The target is a bacterial J domain-containing protein.

Target sequence: MKLPENRSPSREEVEWARKFLGLGQCATLSEIKRAFHNLAKRYHPDKCTEEKEKCEEKMRELNKAYEIILLFLAGYRYCFDAKTAQEEQWDQWKQRFFEDFII

Starting binder: SILREFIRLIDAGDPDAIAAYAREQYDRLLGSDDDSEESDQMIDVAFSAMFVVRFSEITGGPDPAYNRAMELIKEKARRVIRNN

In silico complex, binder last:
């Protein structure tokens, strides 16, 4: 099984995205999703109460943070130990991830 | 309705069509004055659909995880329809 694209976000990019979304050092997938939705609603052109150019900049930054977080999450790596089969572990992890993400 | 269209598009099995519709509905719903729980759930369905398609593109899908995720999205859409 091949891992995601060979470009992983840097630690600095992930830290910037985390701070931009207002997340703590640990966050559930629900918290990440909610943070994104709240900012997207706030800076949507039809809803933004700040200066128009500032709102547009925030939306660009939000889209950038989305890409960084998506690449970070899709960069899952198997942890090798004596108790697991690597391909089944990756498939099972993806299924559980989506179960938690969609619910 | 938006949610029934998501179910139809997922059944049709075209990831690009799913993602395009999801982006359109996500942008429209975010701009609306409707702050209801139903609107929030529709926003989540749209976001989940485009996220799953994009995640699949990055991770070499579609695969069984993609298919399961799409079934879960349909289940959520059906629940939202029943509850409203």
């Amino acid at each position: 099984m091949k891992l995601p694209e060979n470009r992983s976000p840097s630690r600095e990019e992930v830290e910037w995205a985390r701070k931009f979304l207002g997340l703590g050092q640990c966050a559930t997938l629900s918290e990440i999703k909610r943070a994104f939705h709240n900012l997207a609603k706030r800076y949507h052109p039809d809803k933004c109460t700040e200066e128009k150019e500032k709102c547009e900049e925030k939306m660009r930054e939000l889209n950038k943070a989305y890409e960084i977080i998506l690449l970070f999450l899709a960069g899952y790596r198997y942890c090798f130990d004596a108790k697991t089969a690597q391909e089944e572990q990756w498939d099972q992890w993806k299924q559980r991830f989506f179960e938690d993400f969609i619910i | 309705s938006i949610l029934r269209e998501f179910i139809r598009l997922i059944d049709a099995g075209d990831p690009d069509a799913i993602a395009a519709y999801a982006r359109e509905q996500y942008d429209r719903l975010l701009g609306s004055d409707d702050d209801s729980e139903e609107s929030d759930q529709m926003i989540d369905v749209a976001f989940s659909a485009m996220f799953v398609v994009r995640f699949s593109e990055i991770t070499g899908g579609p695969d069984p995880a993609y298919n399961r995720a799409m079934e879960l999205i349909k289940e959520k859409a059906r629940r939202v329809i029943r509850n409203n």

Every structure and binding effect described here is a computed prediction; nothing has been measured.

Is the design with binder phenylalanine 47 changed to methionine predicted to bind less well than its parent, the starting binder?

Result: Yes, less well. Phe47, in helix 3, lies against target Lys33, Phe36, His37, Tyr66 and Phe101. Methionine keeps only Lys33 and His37, suggesting that a broad ring is needed to fill this aromatic pocket.

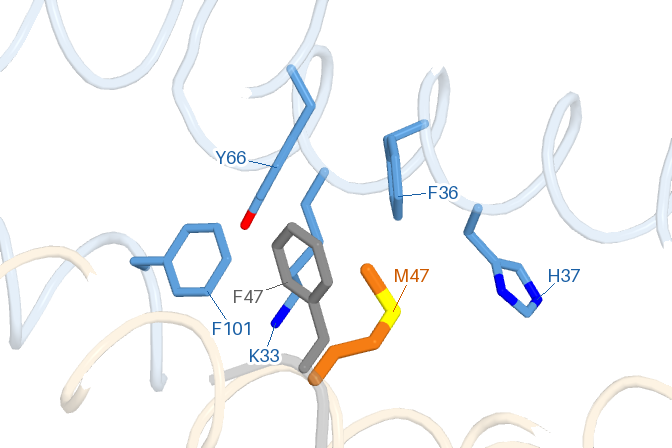
Phenylalanine 47 to methionine beside target Lys33, Phe36, His37, Tyr66 and Phe101, with the old side chain gray, the new orange and the target blue. Only one of the repeated predictions is pictured each time, with dashes for its possible hydrogen bonds; the text goes by what most predictions agree on, which may be fewer bonds.

How would binder aspartate 40 to asparagine alter the predicted interaction?

Result: It likely wouldn't. In helix 3, a salt bridge to target Lys41 becomes a hydrogen bond, which apparently serves as well. The parent stays.

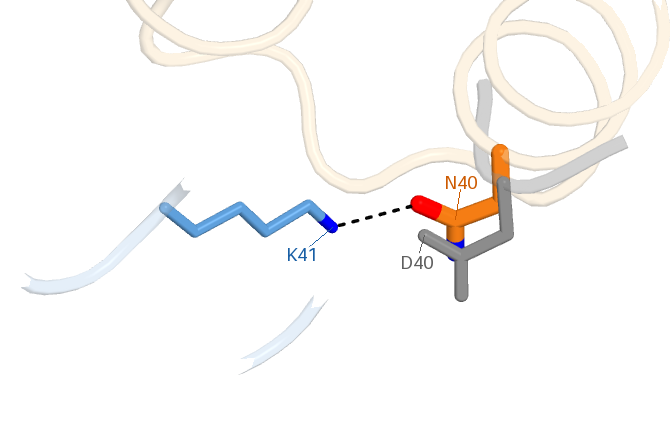
Aspartate 40 to asparagine beside target Lys41.

Evaluate binder glycine 31 to tryptophan: is the predicted binding better, worse or equivalent?

Result: Worse. Gly31, in helix 2, only grazes target His44, Asp46 and Lys47. Tryptophan rests on His44, but binder Asp27 loses its backbone hydrogen bond to that residue. A side chain here may disturb the close approach.

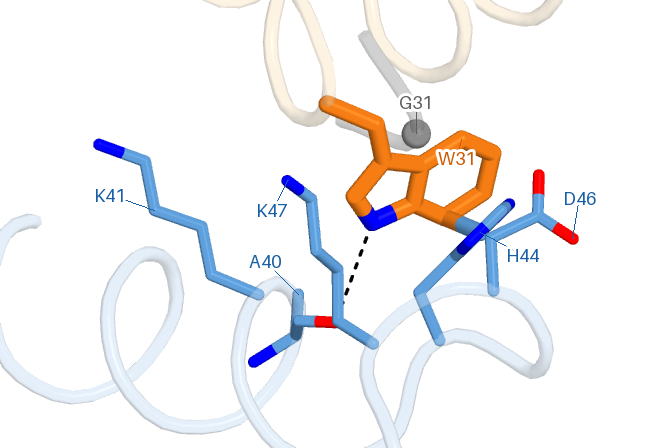
Glycine 31 to tryptophan near target His44, Asp46 and Lys47.

Up, down or flat: where does binder isoleucine 73 to methionine send predicted binding?

Result: Flat. Either hydrophobic side chain reaches from helix 4 to target Ile102. Binder Lys76 gains a hydrogen bond to the Ile102 backbone without evident benefit, and the parent stays.

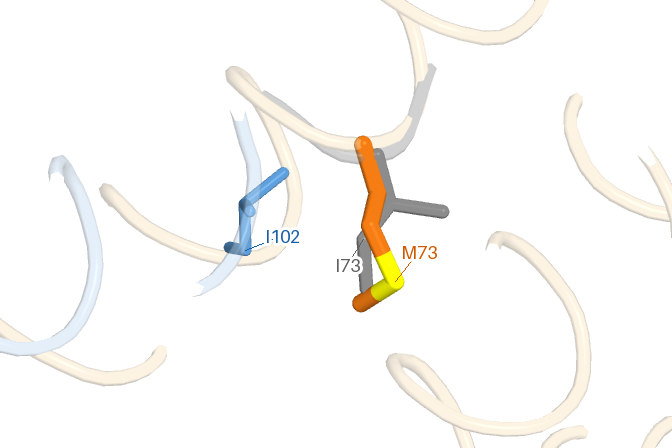
Isoleucine 73 to methionine beside target Ile102.

What does binder isoleucine 58 to valine do to the modelled strength of the complex?

Result: It strengthens it. Ile58, in helix 3, touches target Leu70, while valine meets Leu71 as well. The shorter side chain may settle more snugly, although binder Arg68 loses its salt bridge to target Glu99. This design becomes the parent.

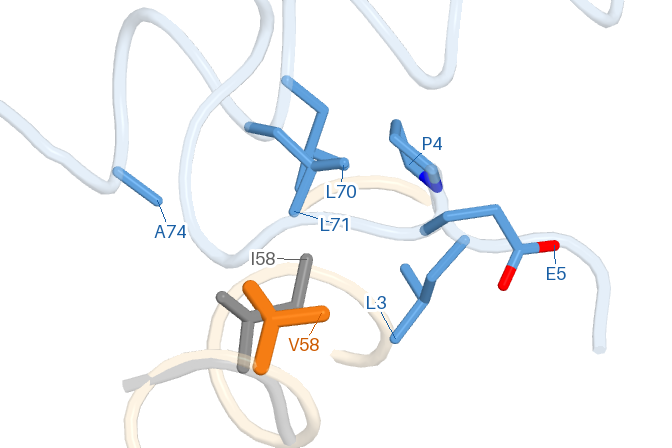
Isoleucine 58 to valine near target Leu70, Leu71 and Ala74.

Is the design with binder phenylalanine 55 changed to tyrosine expected to bind less well than the parent?

Result: Yes, less well. Phe55, in helix 3, nestles among target Ala74, Lys94, Phe97 and Phe98. Tyrosine loses Phe97, perhaps because its hydroxyl is hard to accommodate in this largely nonpolar site.

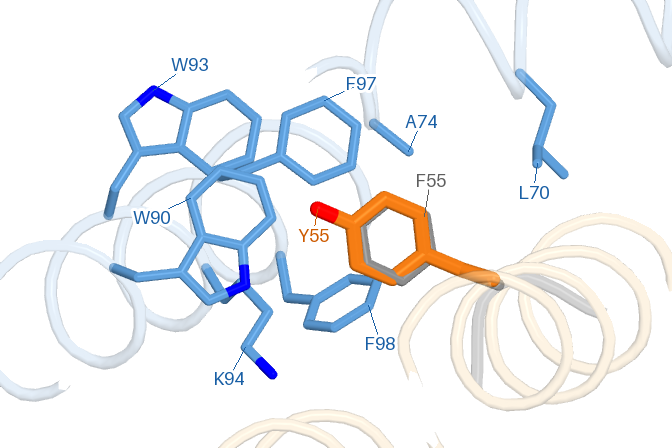
Phenylalanine 55 to tyrosine among target Ala74, Lys94, Phe97 and Phe98.

How would binder glutamate 57 to glutamine affect the modelled interaction?

Result: Probably not at all. Neither side chain makes a lasting contact with the target from this helix 3 position, so removing the charge seems to cost nothing. The parent stays.

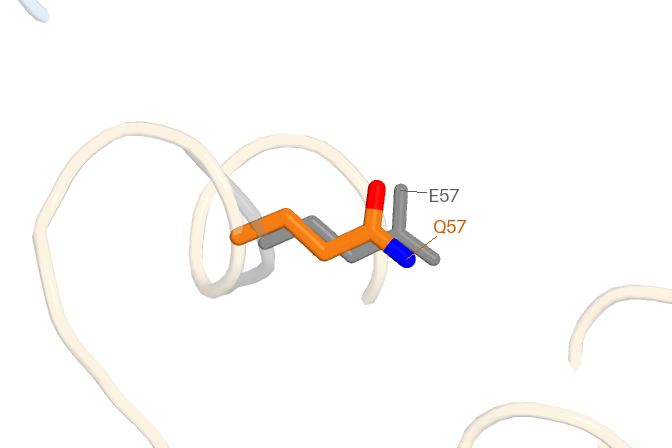
Glutamate 57 to glutamine, with no target residue close enough to draw.

Consider binder serine 48 to aspartate: a better, worse or equivalent predicted binder?

Result: A better binder. Ser48, in helix 3, only brushes target Lys33, Phe101 and Ile102. Aspartate forms a salt bridge with Lys33 and leans on Ile102, plausibly helping by pairing with a nearby positive charge. Binder Arg68 also regains target Glu99. This design is the new parent.

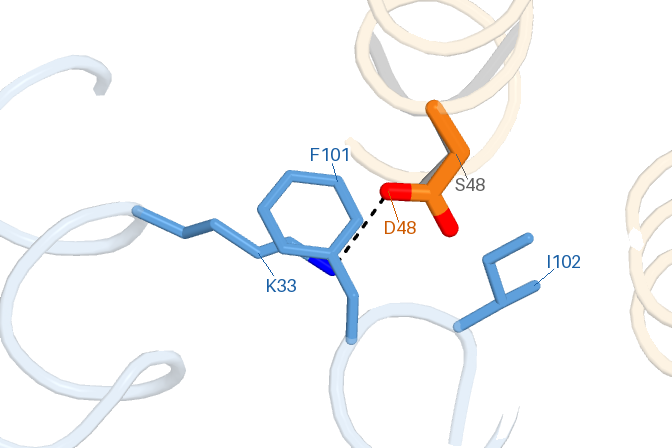
Serine 48 to aspartate beside target Lys33, Phe101 and Ile102.

Does predicted binding go up, down or stay flat with binder arginine 54 to methionine?

Result: Down, and steeply. Arg54, in helix 3, lies along target Leu70 and forms a salt bridge with Glu67. Methionine keeps Leu70 and adds target Tyr66 but cannot pair with Glu67, and binder Val58 loses target Leu71. Extra nonpolar contact seems a poor substitute for the charge.

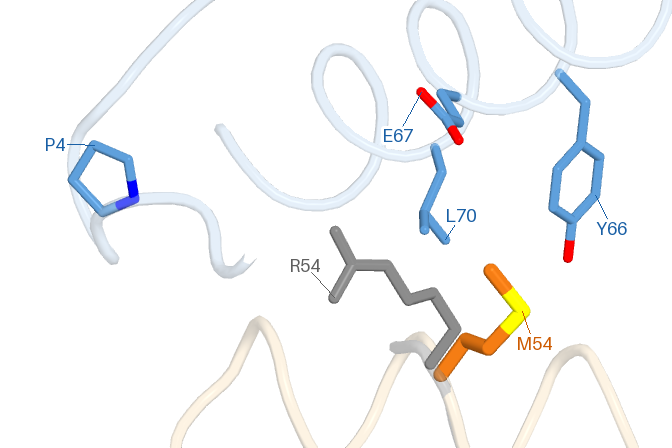
Arginine 54 to methionine beside target Tyr66, Glu67 and Leu70.

What does binder alanine 69 to valine do to the predicted strength of the complex?

Result: It weakens it. Ala69, in helix 4, sits against target Phe98. Valine adds Ile102, but binder Ala65 loses Phe98 and the Arg68 salt bridge to target Glu99 breaks. The branched side chain may nudge the helix out of place.

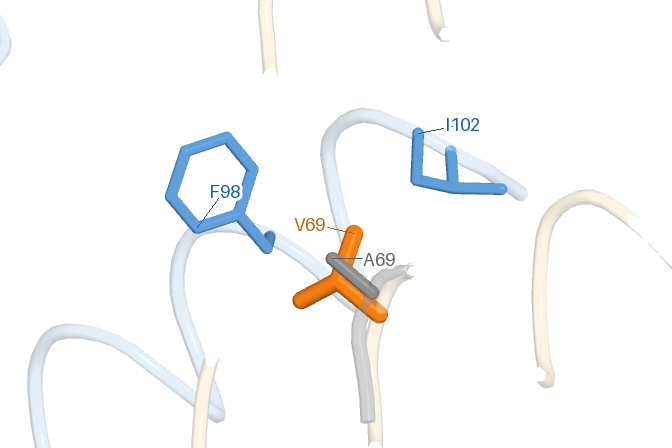
Alanine 69 to valine beside target Phe98 and Ile102.

Is the design with binder leucine 30 changed to alanine predicted to bind less well than the parent?

Result: No, it binds better in the model. Leu30, in helix 2, touches target Ala40, Lys41 and His44. Alanine gives up His44 but gains a backbone hydrogen bond to Lys47, perhaps because less bulk lets the main chain approach. Binder Arg54 also gains a hydrogen bond to target Asn6. This design becomes the parent.

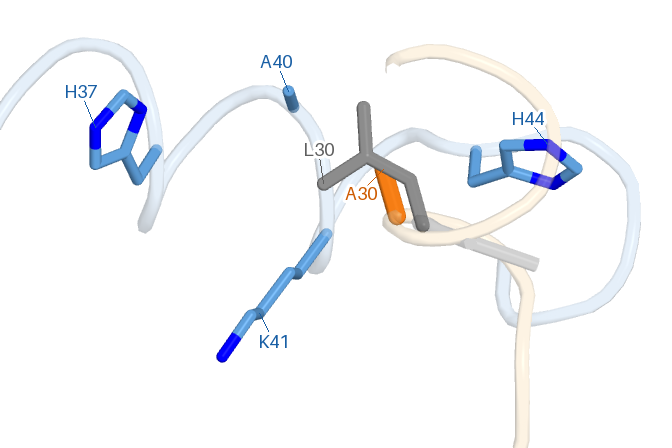
Leucine 30 to alanine near target Ala40, Lys41 and His44.

How would binder glutamate 57 to lysine affect the predicted interaction?

Result: It would likely make no difference. Glutamate just skims target Lys2, and lysine finds no steady partner. The bond from binder Arg54 to target Asn6 disappears at no clear cost. Position 57 seems indifferent to charge, and the parent stays.

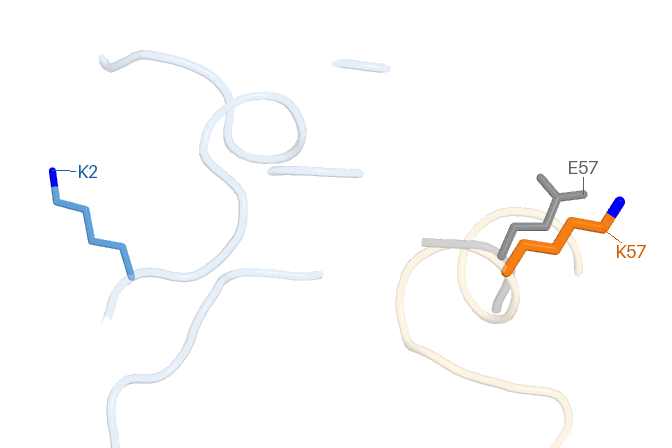
Glutamate 57 to lysine near target Lys2.

Evaluate binder aspartate 48 to methionine: is modelled binding better, worse or equivalent?

Result: Worse. Methionine keeps target Ile102 and adds Phe101, but forfeits the salt bridge to Lys33. With aspartate ahead of both serine and methionine, the negative charge looks like the useful feature.

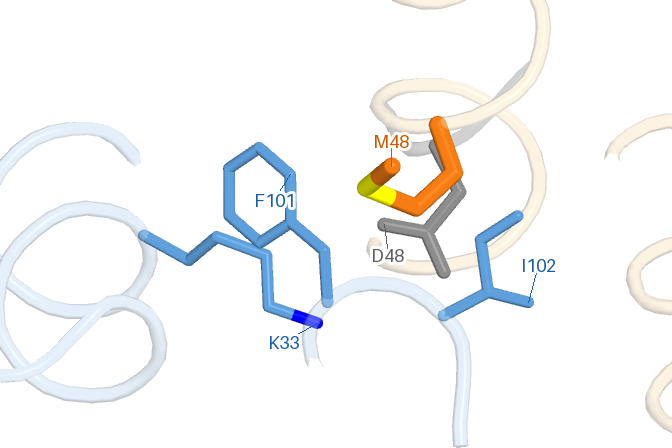
Aspartate 48 to methionine beside target Lys33, Phe101 and Ile102.

Up, down or flat: what is predicted for binder alanine 69 to valine, now on the parent carrying Ala30?

Result: Down. Valine again adds target Ile102 to Phe98. This time the losses include binder Phe51 against target Phe97 and binder Thr59 against target Trp90. The disturbances differ, but both designs suggest little spare room here.

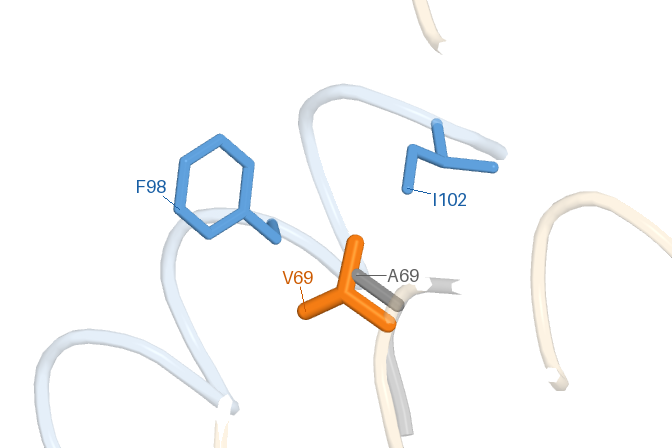
Alanine 69 to valine next to target Phe98 and Ile102.

What does binder phenylalanine 55 to leucine do to the computed strength of the complex?

Result: It weakens it. Leucine retains target Ala74, Phe97 and Phe98 and picks up Leu70, but loses Trp93 and Lys94, both touched by phenylalanine in this parent. Taken with the tyrosine design, this suggests that the site prefers a plain aromatic ring.

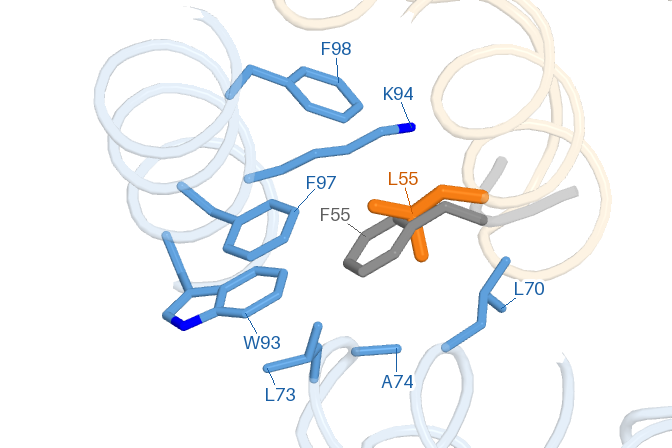
Phenylalanine 55 to leucine among target Leu70, Ala74, Trp93, Lys94, Phe97 and Phe98.

Is the design with binder valine 52 changed to tryptophan expected to bind less well than the parent?

Result: Yes, less well. Val52, in helix 3, touches target Phe98, and tryptophan extends to Phe97 and Phe101 too. Yet binder Phe55 loses target Lys94, and binder Thr59 loses target Trp90. The large ring may push its neighbours off their partners.

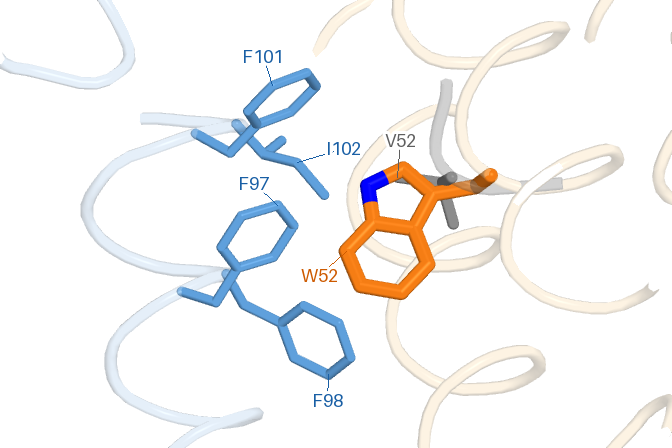
Valine 52 to tryptophan beside target Phe97, Phe98 and Phe101.

How would binder glycine 31 to serine alter the modelled interaction?

Result: It would weaken it greatly. Serine meets target His44, but binder Ala30 loses its backbone hydrogen bond to target Lys47, and binder Asp44 its hydrogen bond to target His37. Since small and large replacements both hurt, the backbone may need a shape that glycine adopts most easily.

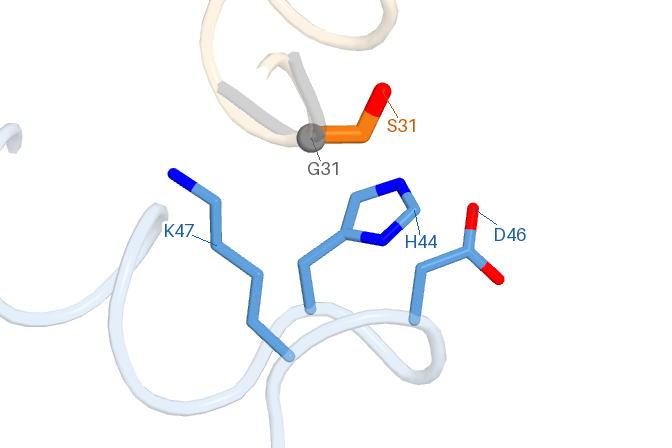
Glycine 31 to serine near target His44, Asp46 and Lys47.

Consider binder tyrosine 66 to phenylalanine: a better, worse or equivalent predicted binder?

Result: Equivalent. Either ring, in helix 4, makes only glancing contact with target Phe98, so the hydroxyl appears dispensable. The parent stays.

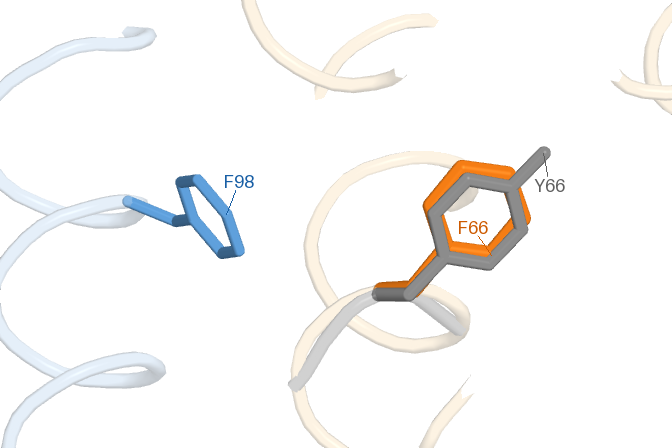
Tyrosine 66 to phenylalanine near target Phe98.

The best design carries isoleucine 58 to valine, serine 48 to aspartate and leucine 30 to alanine. It is predicted to bind far better than the starting binder, and its interface is modelled with confidence.

Final binder: SILREFIRLIDAGDPDAIAAYAREQYDRLAGSDDDSEESDQMIDVAFDAMFVVRFSEVTGGPDPAYNRAMELIKEKARRVIRNN

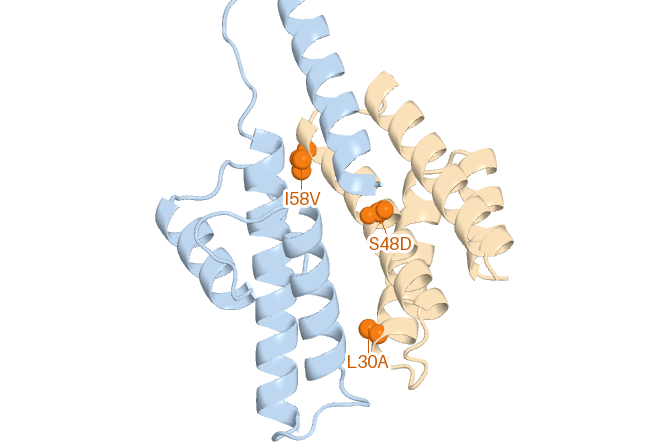
The final complex, with the target pale blue, the binder pale orange and the side chains that differ from the start as orange spheres.

So what does this target want? The predictions favor a hydrophobic face on binder helix 3, with phenylalanine at 47 and 55 filling the target's aromatic pockets. Binder Phe51 lies between them against target Tyr66, Leu70, Phe97 and Phe101, though no design varies it. Around this core they favor charge pairs: binder Asp48 with target Lys33, and binder Arg54 with target Glu67. At binder position 40, a neutral hydrogen-bonding partner for target Lys41 suffices.

Where the fit is close, the predictions favor compact binder residues: alanine at 30 and 69, glycine at 31, and valine at 52 and 58. Binder positions 57, 66 and 73 tolerate the changes tried. The moves to avoid are replacing the rings at 47 and 55, trading the charges at 48 and 54 for nonpolar contact, and adding bulk at 31, 52 or 69, where a side chain can touch more of the target and still lower predicted binding.